# A minibinder for a cystatin domain-containing protein from Turnera subulata

Target, the Turnera subulata cystatin domain-containing protein: MLLVTIEAGGWAPIKDVEDLHVREVAQYAVSEHGRLKHLQLKLDKVVEGETQKDSGITYRLVLTVEEKGADTKDYTVVVVEENAKLHLKYFKKMT

Starting minibinder: NRELSREDREELERELARYRRIMEGEGFSEETIQEFERFFERMVELIKQFKNMTVENVFHLADAALEILRRKARQ

Modelled complex:
């Protein structure tokens, strides 16, 4: 089995988590979750992530996020990118 | 999506030009400057999508992105 086949059909690690497009995706997730939950959230950094390519691109990211009045916490988020649009699918604190 | 006021659009244009001048003065390549400018434009689209976001939010996000690029340049 070739590793290329696994990457084409599975999750591939993000080599540069400081890529600005990855940060755009993370910022969208934080902004959308903050809007939906009426929270004041600030993106700190992207810790790690993976992509999966299907009809679009699915990002699974671990972020550090600052909640107003609290220390930063780690979150797992999933964002789907299709036709240059982003959709938040998952946003949960890691415990 | 909301429409930005003329004042907001002019302020965003002025700040984007300021960022470009800063990056040129720091010796960033045209490719990196264009990467930053695309990011800035996408953040502007985010503030159009989120009613509680302001142009000041874009400036904070842009500052953070520039710091990322500065750190990468030092590596």
């Amino acid at each position: 089995m070739l590793l290329v086949t696994i990457e084409a059909g599975g999750w591939a690690p993000i080599k540069d988590v400081e890529d600005l497009h990855v940060r755009e995706v993370a910022q969208y997730a934080v902004s959308e979750h903050g809007r939906l939950k009426h929270l004041q959230l600030k993106l700190d950094k992207v810790v790690e992530g993976e992509t999966q390519k299907d009809s679009g691109i699915t990002y699974r990211l671990v972020l550090t996020v600052e909640e107003k009045g609290a220390d930063t916490k780690d979150y797992t988020v999933v964002v789907v990118e299709e036709n240059a649009k982003l959709h938040l699918k998952y946003f949960k604190k890691m415990t | 999506n909301r429409e930005l006021s003329r004042e907001d659009r002019e302020e965003l244009e002025r700040e984007l030009a300021r960022y470009r001048r800063i990056m040129e003065g720091e010796g960033f390549s045209e490719e990196t400057i264009q990467e930053f400018e695309r990011f800035f434009e996408r953040m502007v689209e985010l503030i159009k999508q989120f009613k509680n976001m302001t142009v000041e939010n874009v400036f904070h996000l842009a500052d953070a992105a520039l710091e990322i690029l500065r750190r990468k340049a030092r590596q």

Nothing here is measured in the lab: every structure is modelled, and each effect is judged from the predicted interface.

## 1. E35R

Predicted affinity rises with E35R. The binder's Glu35, on helix 2, rests against the target's Leu20 and holds its negative charge close to the target's Asp19. Arginine only grazes Leu20, and the binder's Leu46 loses contact with the target's Tyr28. Since packing does not improve, the likely benefit is relief from repulsion between like charges. This mutant becomes the reference.

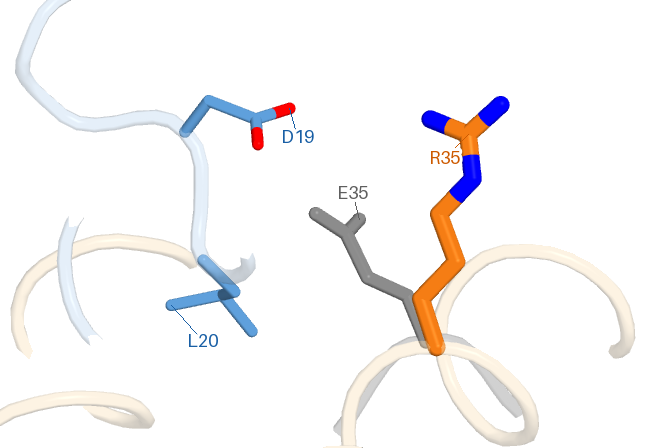
E35R beside the target's Asp19 and Leu20, with the old side chain in gray, the new one in orange and target residues in blue. In every panel, a dashed line is a polar contact in that particular model; the text counts only contacts that most of the models share.

## 2. K72L

The K72L swap is predicted to diminish binding sharply. Lys72, on the binder's helix 3, forms a salt bridge with the target's Asp16 and lies against Glu18. With leucine, the model cannot place the binder reliably. This acidic target loop probably needs a positive partner, which a hydrocarbon side chain cannot supply. Lys72 stays.

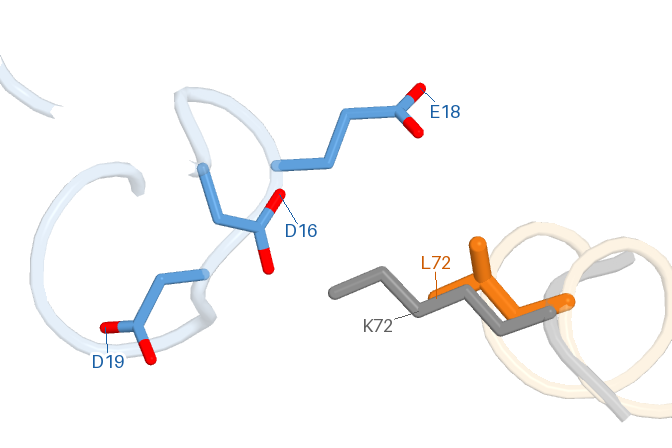
K72L overlaid on the earlier design's pose, with the target's Asp16, Glu18 and Asp19.

## 3. F36Q

With F36Q, predicted affinity falls steeply. Phe36, on the binder's helix 2, only brushes the target's Leu20, yet the glutamine mutant has no dependable docked position. So light a contact does not explain the loss. The ring may instead support the binder's own helix packing, and it is retained.

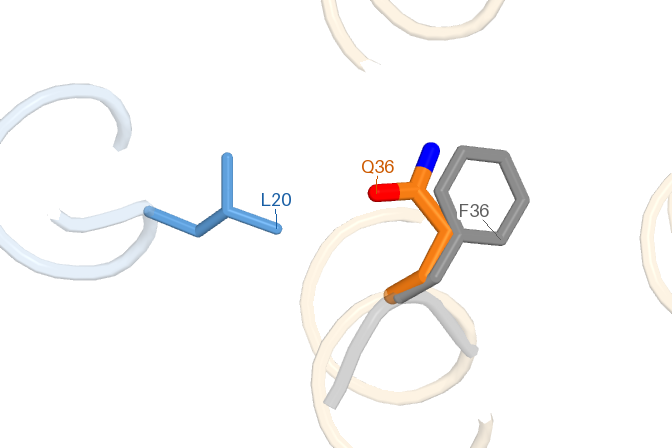
F36Q superimposed on the earlier pose, near the target's Leu20.

## 4. L61R

L61R brings a large drop in predicted affinity. The binder's Leu61, on helix 3, sits against the target's Gln27, and with arginine the complex becomes uncertain. The target's Arg23 and Lys42 are nearby, so a long, positive side chain may meet both crowding and repulsion. The reference is unchanged.

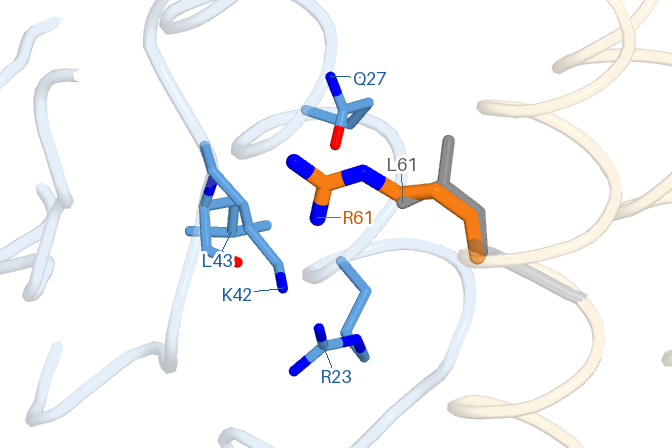
L61R placed on the earlier pose, among the target's Arg23, Gln27, Lys42 and Leu43.

## 5. K51P

K51P is predicted to boost binding. Position 51 lies in the binder's loop between helices 2 and 3, and neither lysine nor proline keeps a consistent contact with the target, so the effect appears indirect. Proline restricts the backbone and may steady the loop next to Phe50, which lies against the target's Tyr28, Ser31, Glu32 and Arg35. The new reference carries E35R and K51P.

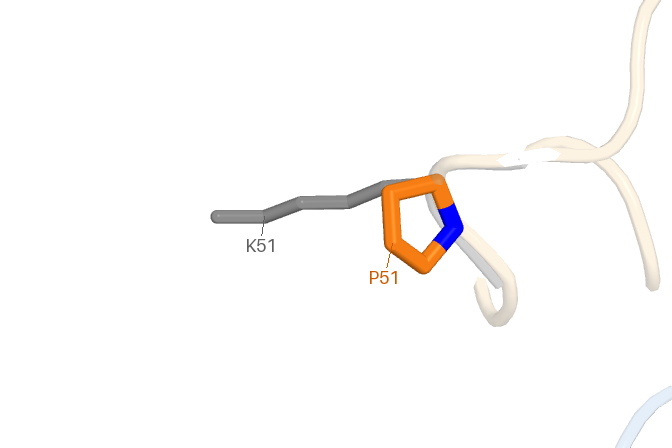
K51P, with no target residue close enough to be drawn.

## 6. F36Y

Predicted affinity falls with F36Y. The binder's Tyr36 packs against the target's Leu20, which phenylalanine barely reaches, but the closer contact brings no benefit. The added hydroxyl may be poorly accommodated in nonpolar surroundings. Together with the glutamine result, this suggests a preference for a wholly hydrophobic side chain, and Phe36 stays.

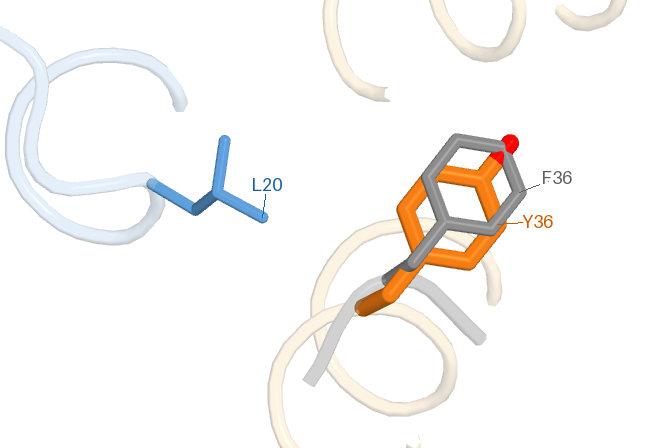
F36Y next to the target's Leu20.

## 7. A65V

A65V is predicted to weaken binding greatly. In the reference, Ala65 on the binder's helix 3 makes only a glancing contact with the target's Leu20, whereas valine presses against it. There may be room for little more than a methyl group, and valine's branched side chain also suits a helix less well. Alanine is kept.

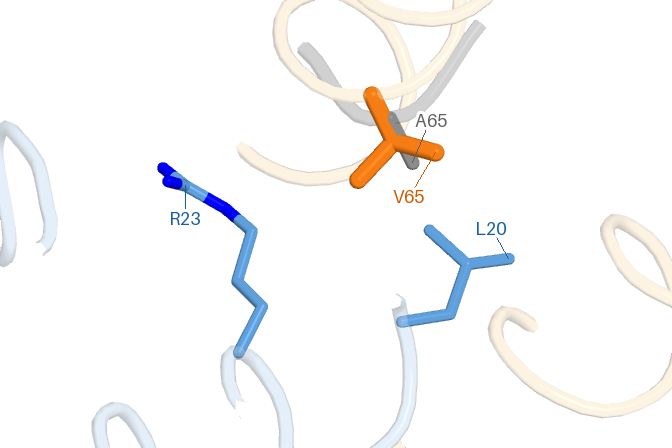
A65V with the target's Leu20 and Arg23.

## 8. M43E

Predicted affinity plunges with M43E. Met43, on the binder's helix 2, lies across the target's Glu24 and Gln27, and the glutamate mutant yields no trustworthy pose. The swap would put a negative charge beside Glu24 while removing a flexible, nonpolar surface, and either could be costly. The reference keeps Met43.

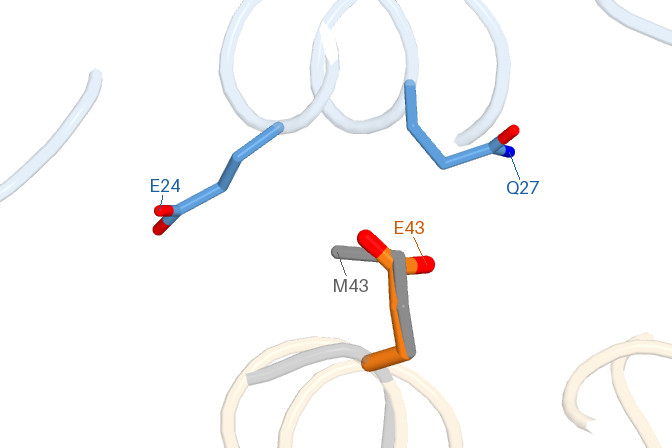
M43E overlaid on the earlier pose, facing the target's Glu24 and Gln27.

## 9. M43I

For M43I, the predicted loss of binding is large. Isoleucine still meets the target's Gln27 but gives up methionine's contact with Glu24. The binder's Phe39 also loses the target's Arg23, although Lys72 gains a hydrogen bond to the backbone of the target's Glu18. Hydrophobicity alone seems insufficient: a side chain that branches near the backbone may fit poorly where slender methionine lies comfortably. The swap is dropped.

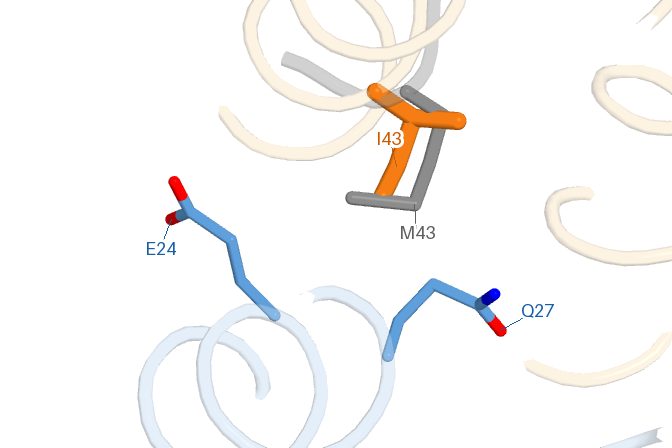
M43I beside the target's Glu24 and Gln27.

## 10. L61H

L61H leaves predicted affinity about the same. Histidine keeps leucine's packing against the target's Gln27 and adds hydrogen bonds to Arg23 and Gln27. Elsewhere, the binder's Asn52 bonds to the backbone of the target's Ser31, and Ala65 settles against the target's Leu20. The new contacts give no net gain, perhaps because fitting and burying the polar ring costs as much as they return. Leu61 remains in the reference.

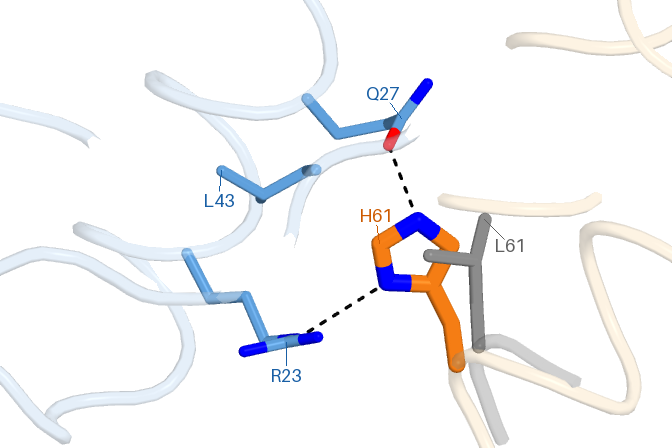
L61H with the target's Arg23, Gln27 and Leu43.

## 11. M43K

M43K is predicted to diminish binding severely. Lysine is long and unbranched like methionine and could in principle pair with the target's Glu24, but the model finds no convincing arrangement to replace Met43's packing on Glu24 and Gln27. With both charges faring badly, the position probably needs to be nonpolar, even though its partners are polar. Met43 stays.

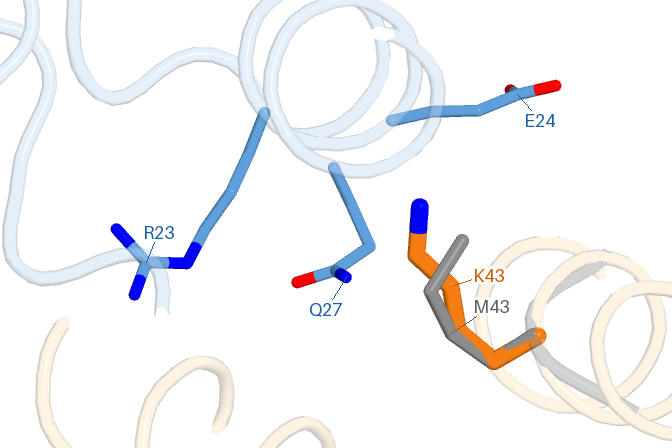
M43K superimposed on the earlier pose, near the target's Arg23, Glu24 and Gln27.

## 12. I68R

With I68R, predicted affinity falls a long way. Ile68, on the binder's helix 3, rests against the target's Glu18 and Arg23, and the arginine mutant cannot be docked with confidence. Despite the acidic residues nearby, a positive charge here may be repelled by Arg23, and isoleucine's compact packing would be lost. The swap is not kept.

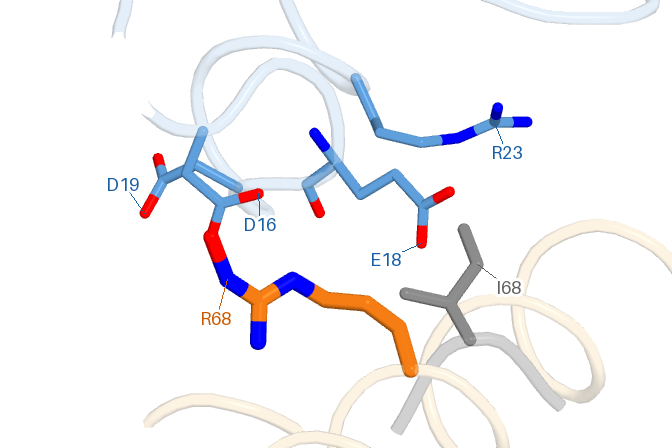
I68R among the target's Asp16, Glu18, Asp19 and Arg23.

## 13. F39N

A steep fall in predicted affinity follows F39N. Phe39, on the binder's helix 2, covers the target's Leu20 and Arg23, and with asparagine the binder's placement is unresolved. A small polar amide probably cannot replace the ring's broad contact with the leucine and the hydrocarbon stretch of the arginine. Phe39 is retained.

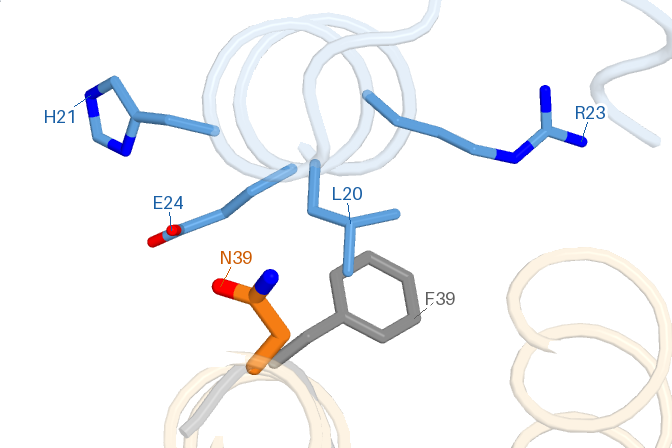
F39N placed on the earlier pose, with the target's Leu20, His21, Arg23 and Glu24.

## 14. L61N

Predicted affinity rises with L61N. Asparagine preserves leucine's packing on the target's Gln27 and hydrogen-bonds to Arg23 and Gln27. The binder's Leu46 regains the target's Tyr28, while Asn52 bonds to the backbone of the target's Ser31 and rests against its Arg35.

Histidine finds the same hydrogen-bond partners without a gain, so those bonds cannot be the whole explanation. The smaller, neutral amide may make them with less crowding, which would also fit arginine's poor showing. The reference now carries E35R, K51P and L61N.

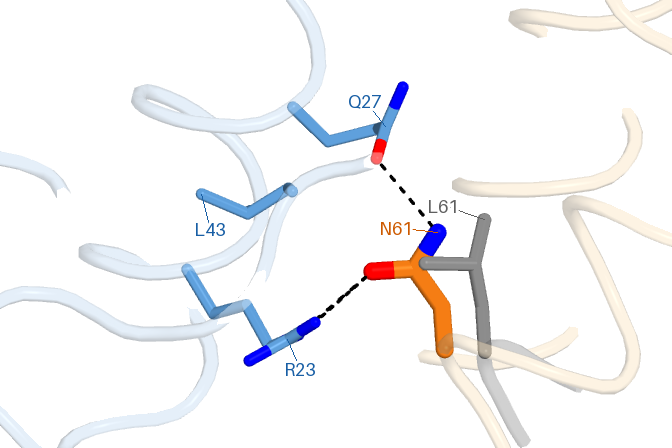
L61N beside the target's Arg23, Gln27 and Leu43.

## 15. L46F

L46F makes little difference to predicted binding. Leu46, on the binder's helix 2, touches the target's Gln27 and Tyr28, and phenylalanine extends that contact to Glu24. In the binder's loop, Pro51 replaces Asn52 against the target's Arg35. The site appears to have room for a ring without rewarding it, so Leu46 stays.

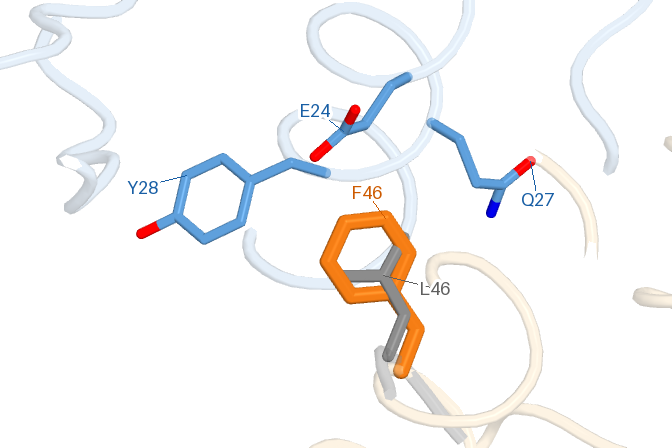
L46F with the target's Glu24, Gln27 and Tyr28.

## 16. L46G

Predicted affinity holds roughly level with L46G. Glycine gives up leucine's contacts with the target's Gln27 and Tyr28. Meanwhile, the binder's Arg35 packs on the target's Leu20 and forms a salt bridge with Glu24, and Pro51 again takes over from Asn52 against the target's Arg35. These shifts may compensate, or the side chain at position 46 may simply contribute little. The reference is unchanged.

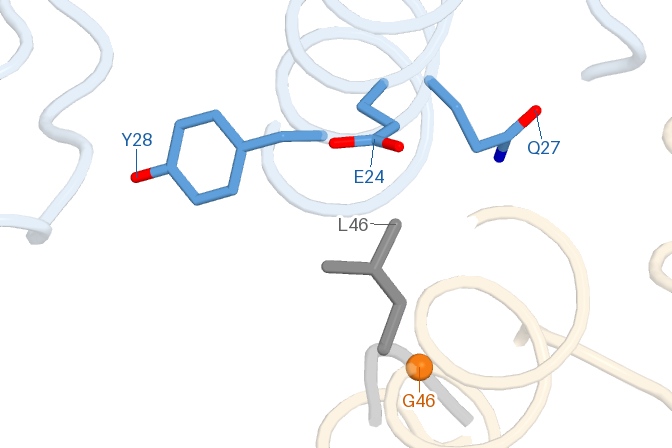
L46G near the target's Glu24, Gln27 and Tyr28.

## 17. R35V

With R35V, predicted affinity is essentially unchanged. At the binder's position 35, valine just skims the target's Leu20, as arginine does. That a neutral residue serves equally well suggests the earlier gain comes from removing glutamate's negative charge near the target's Asp19, with little need for a positive one. The reference keeps arginine.

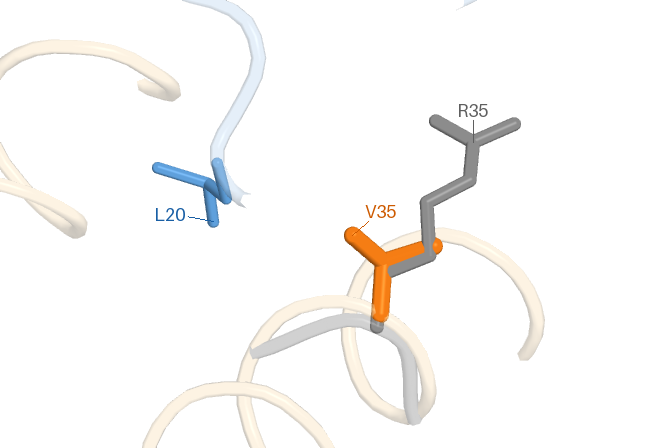
R35V next to the target's Leu20.

## 18. M43A

M43A is predicted to diminish binding. Alanine is too short to maintain methionine's contacts with the target's Glu24 and Gln27. The binder's Leu46 loses the target's Tyr28, Met53 shifts from the target's Gln27 to Ser31, and Lys72 gains packing on the target's Glu18. The loss is milder than with glutamate, lysine or isoleucine, although those were tried before L61N. A gap may be easier to tolerate than a charge or an ill-fitting shape. Met43 stays.

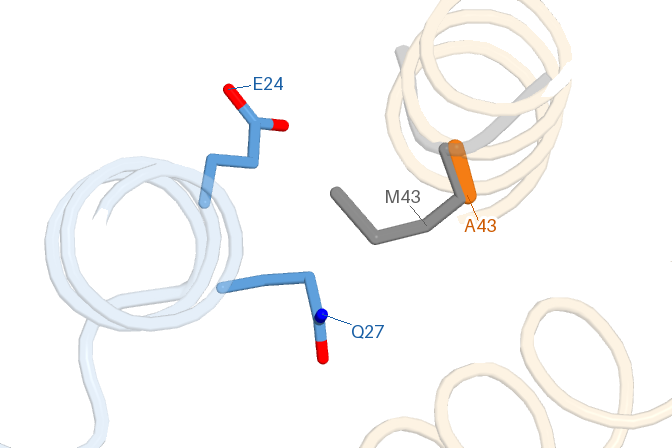
M43A facing the target's Glu24 and Gln27.

## 19. R71K

R71K has no clear effect on predicted affinity. Arg71, on the binder's helix 3, forms a salt bridge with the target's Glu18, while lysine hardly reaches it. The bridge seems dispensable, at least while the position stays positive. Arg71 is retained.

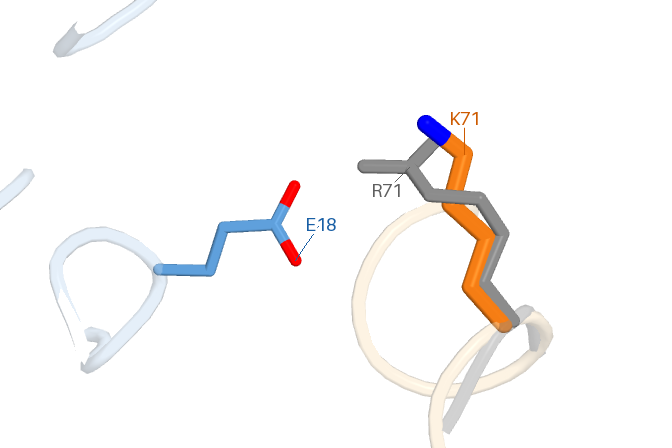
R71K beside the target's Glu18.

## The resulting design

The best design is mutant 14, which combines E35R, K51P and L61N. Its predicted binding is far better than that of the starting design, and its interface is modelled with confidence.

Final sequence: NRELSREDREELERELARYRRIMEGEGFSEETIQRFERFFERMVELIKQFPNMTVENVFHNADAALEILRRKARQ

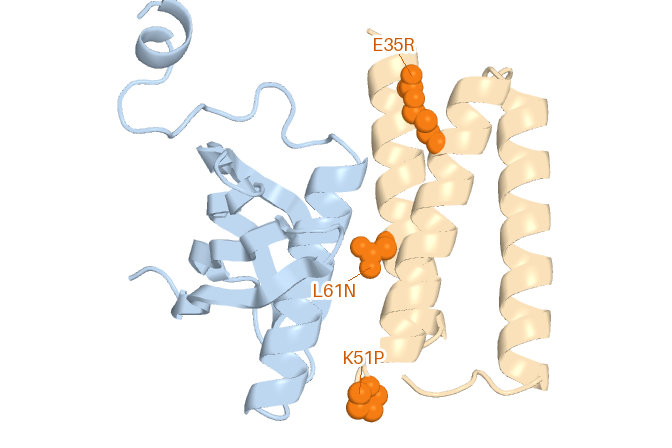
The whole final complex, with the target in pale blue, the binder in pale orange and the side chains that differ from the start as orange spheres.

## What the predictions favor

Along the target's helix, the predictions favor closely fitted nonpolar side chains. The binder's Phe39 covers the target's Leu20, Arg23 and Glu24, while Met43 spans Glu24 and Gln27 and outperforms charged, branched and short replacements. Near the target's Leu20, the binder does best with a small alanine at 65 and phenylalanine at 36. Extra contact from valine or tyrosine, respectively, lowers predicted affinity.

Facing the target's Arg23 and Gln27, the favored residue at binder position 61 is a compact, neutral hydrogen-bonding one, asparagine. The binder's His60 lies against the target's Lys42 and bonds to the backbone of Leu43. Farther along, Phe50 and Asn52 meet the target's helix around Ser31 and Arg35. These binder residues are untested, but proline at the intervening position 51 helps, possibly by stiffening the loop.

At the target's acidic loop, the predictions favor the binder's Lys72 opposite Asp16 and its nonpolar Ile68 against Glu18. Binder position 35 accepts arginine or valine, 46 accepts leucine, phenylalanine or glycine, and 71 accepts arginine or lysine. The choices to avoid are an acid at 35, either charge at 43, arginine at 61 or 68, a small polar residue in place of Phe36 or Phe39, and loss of the positive charge at 72.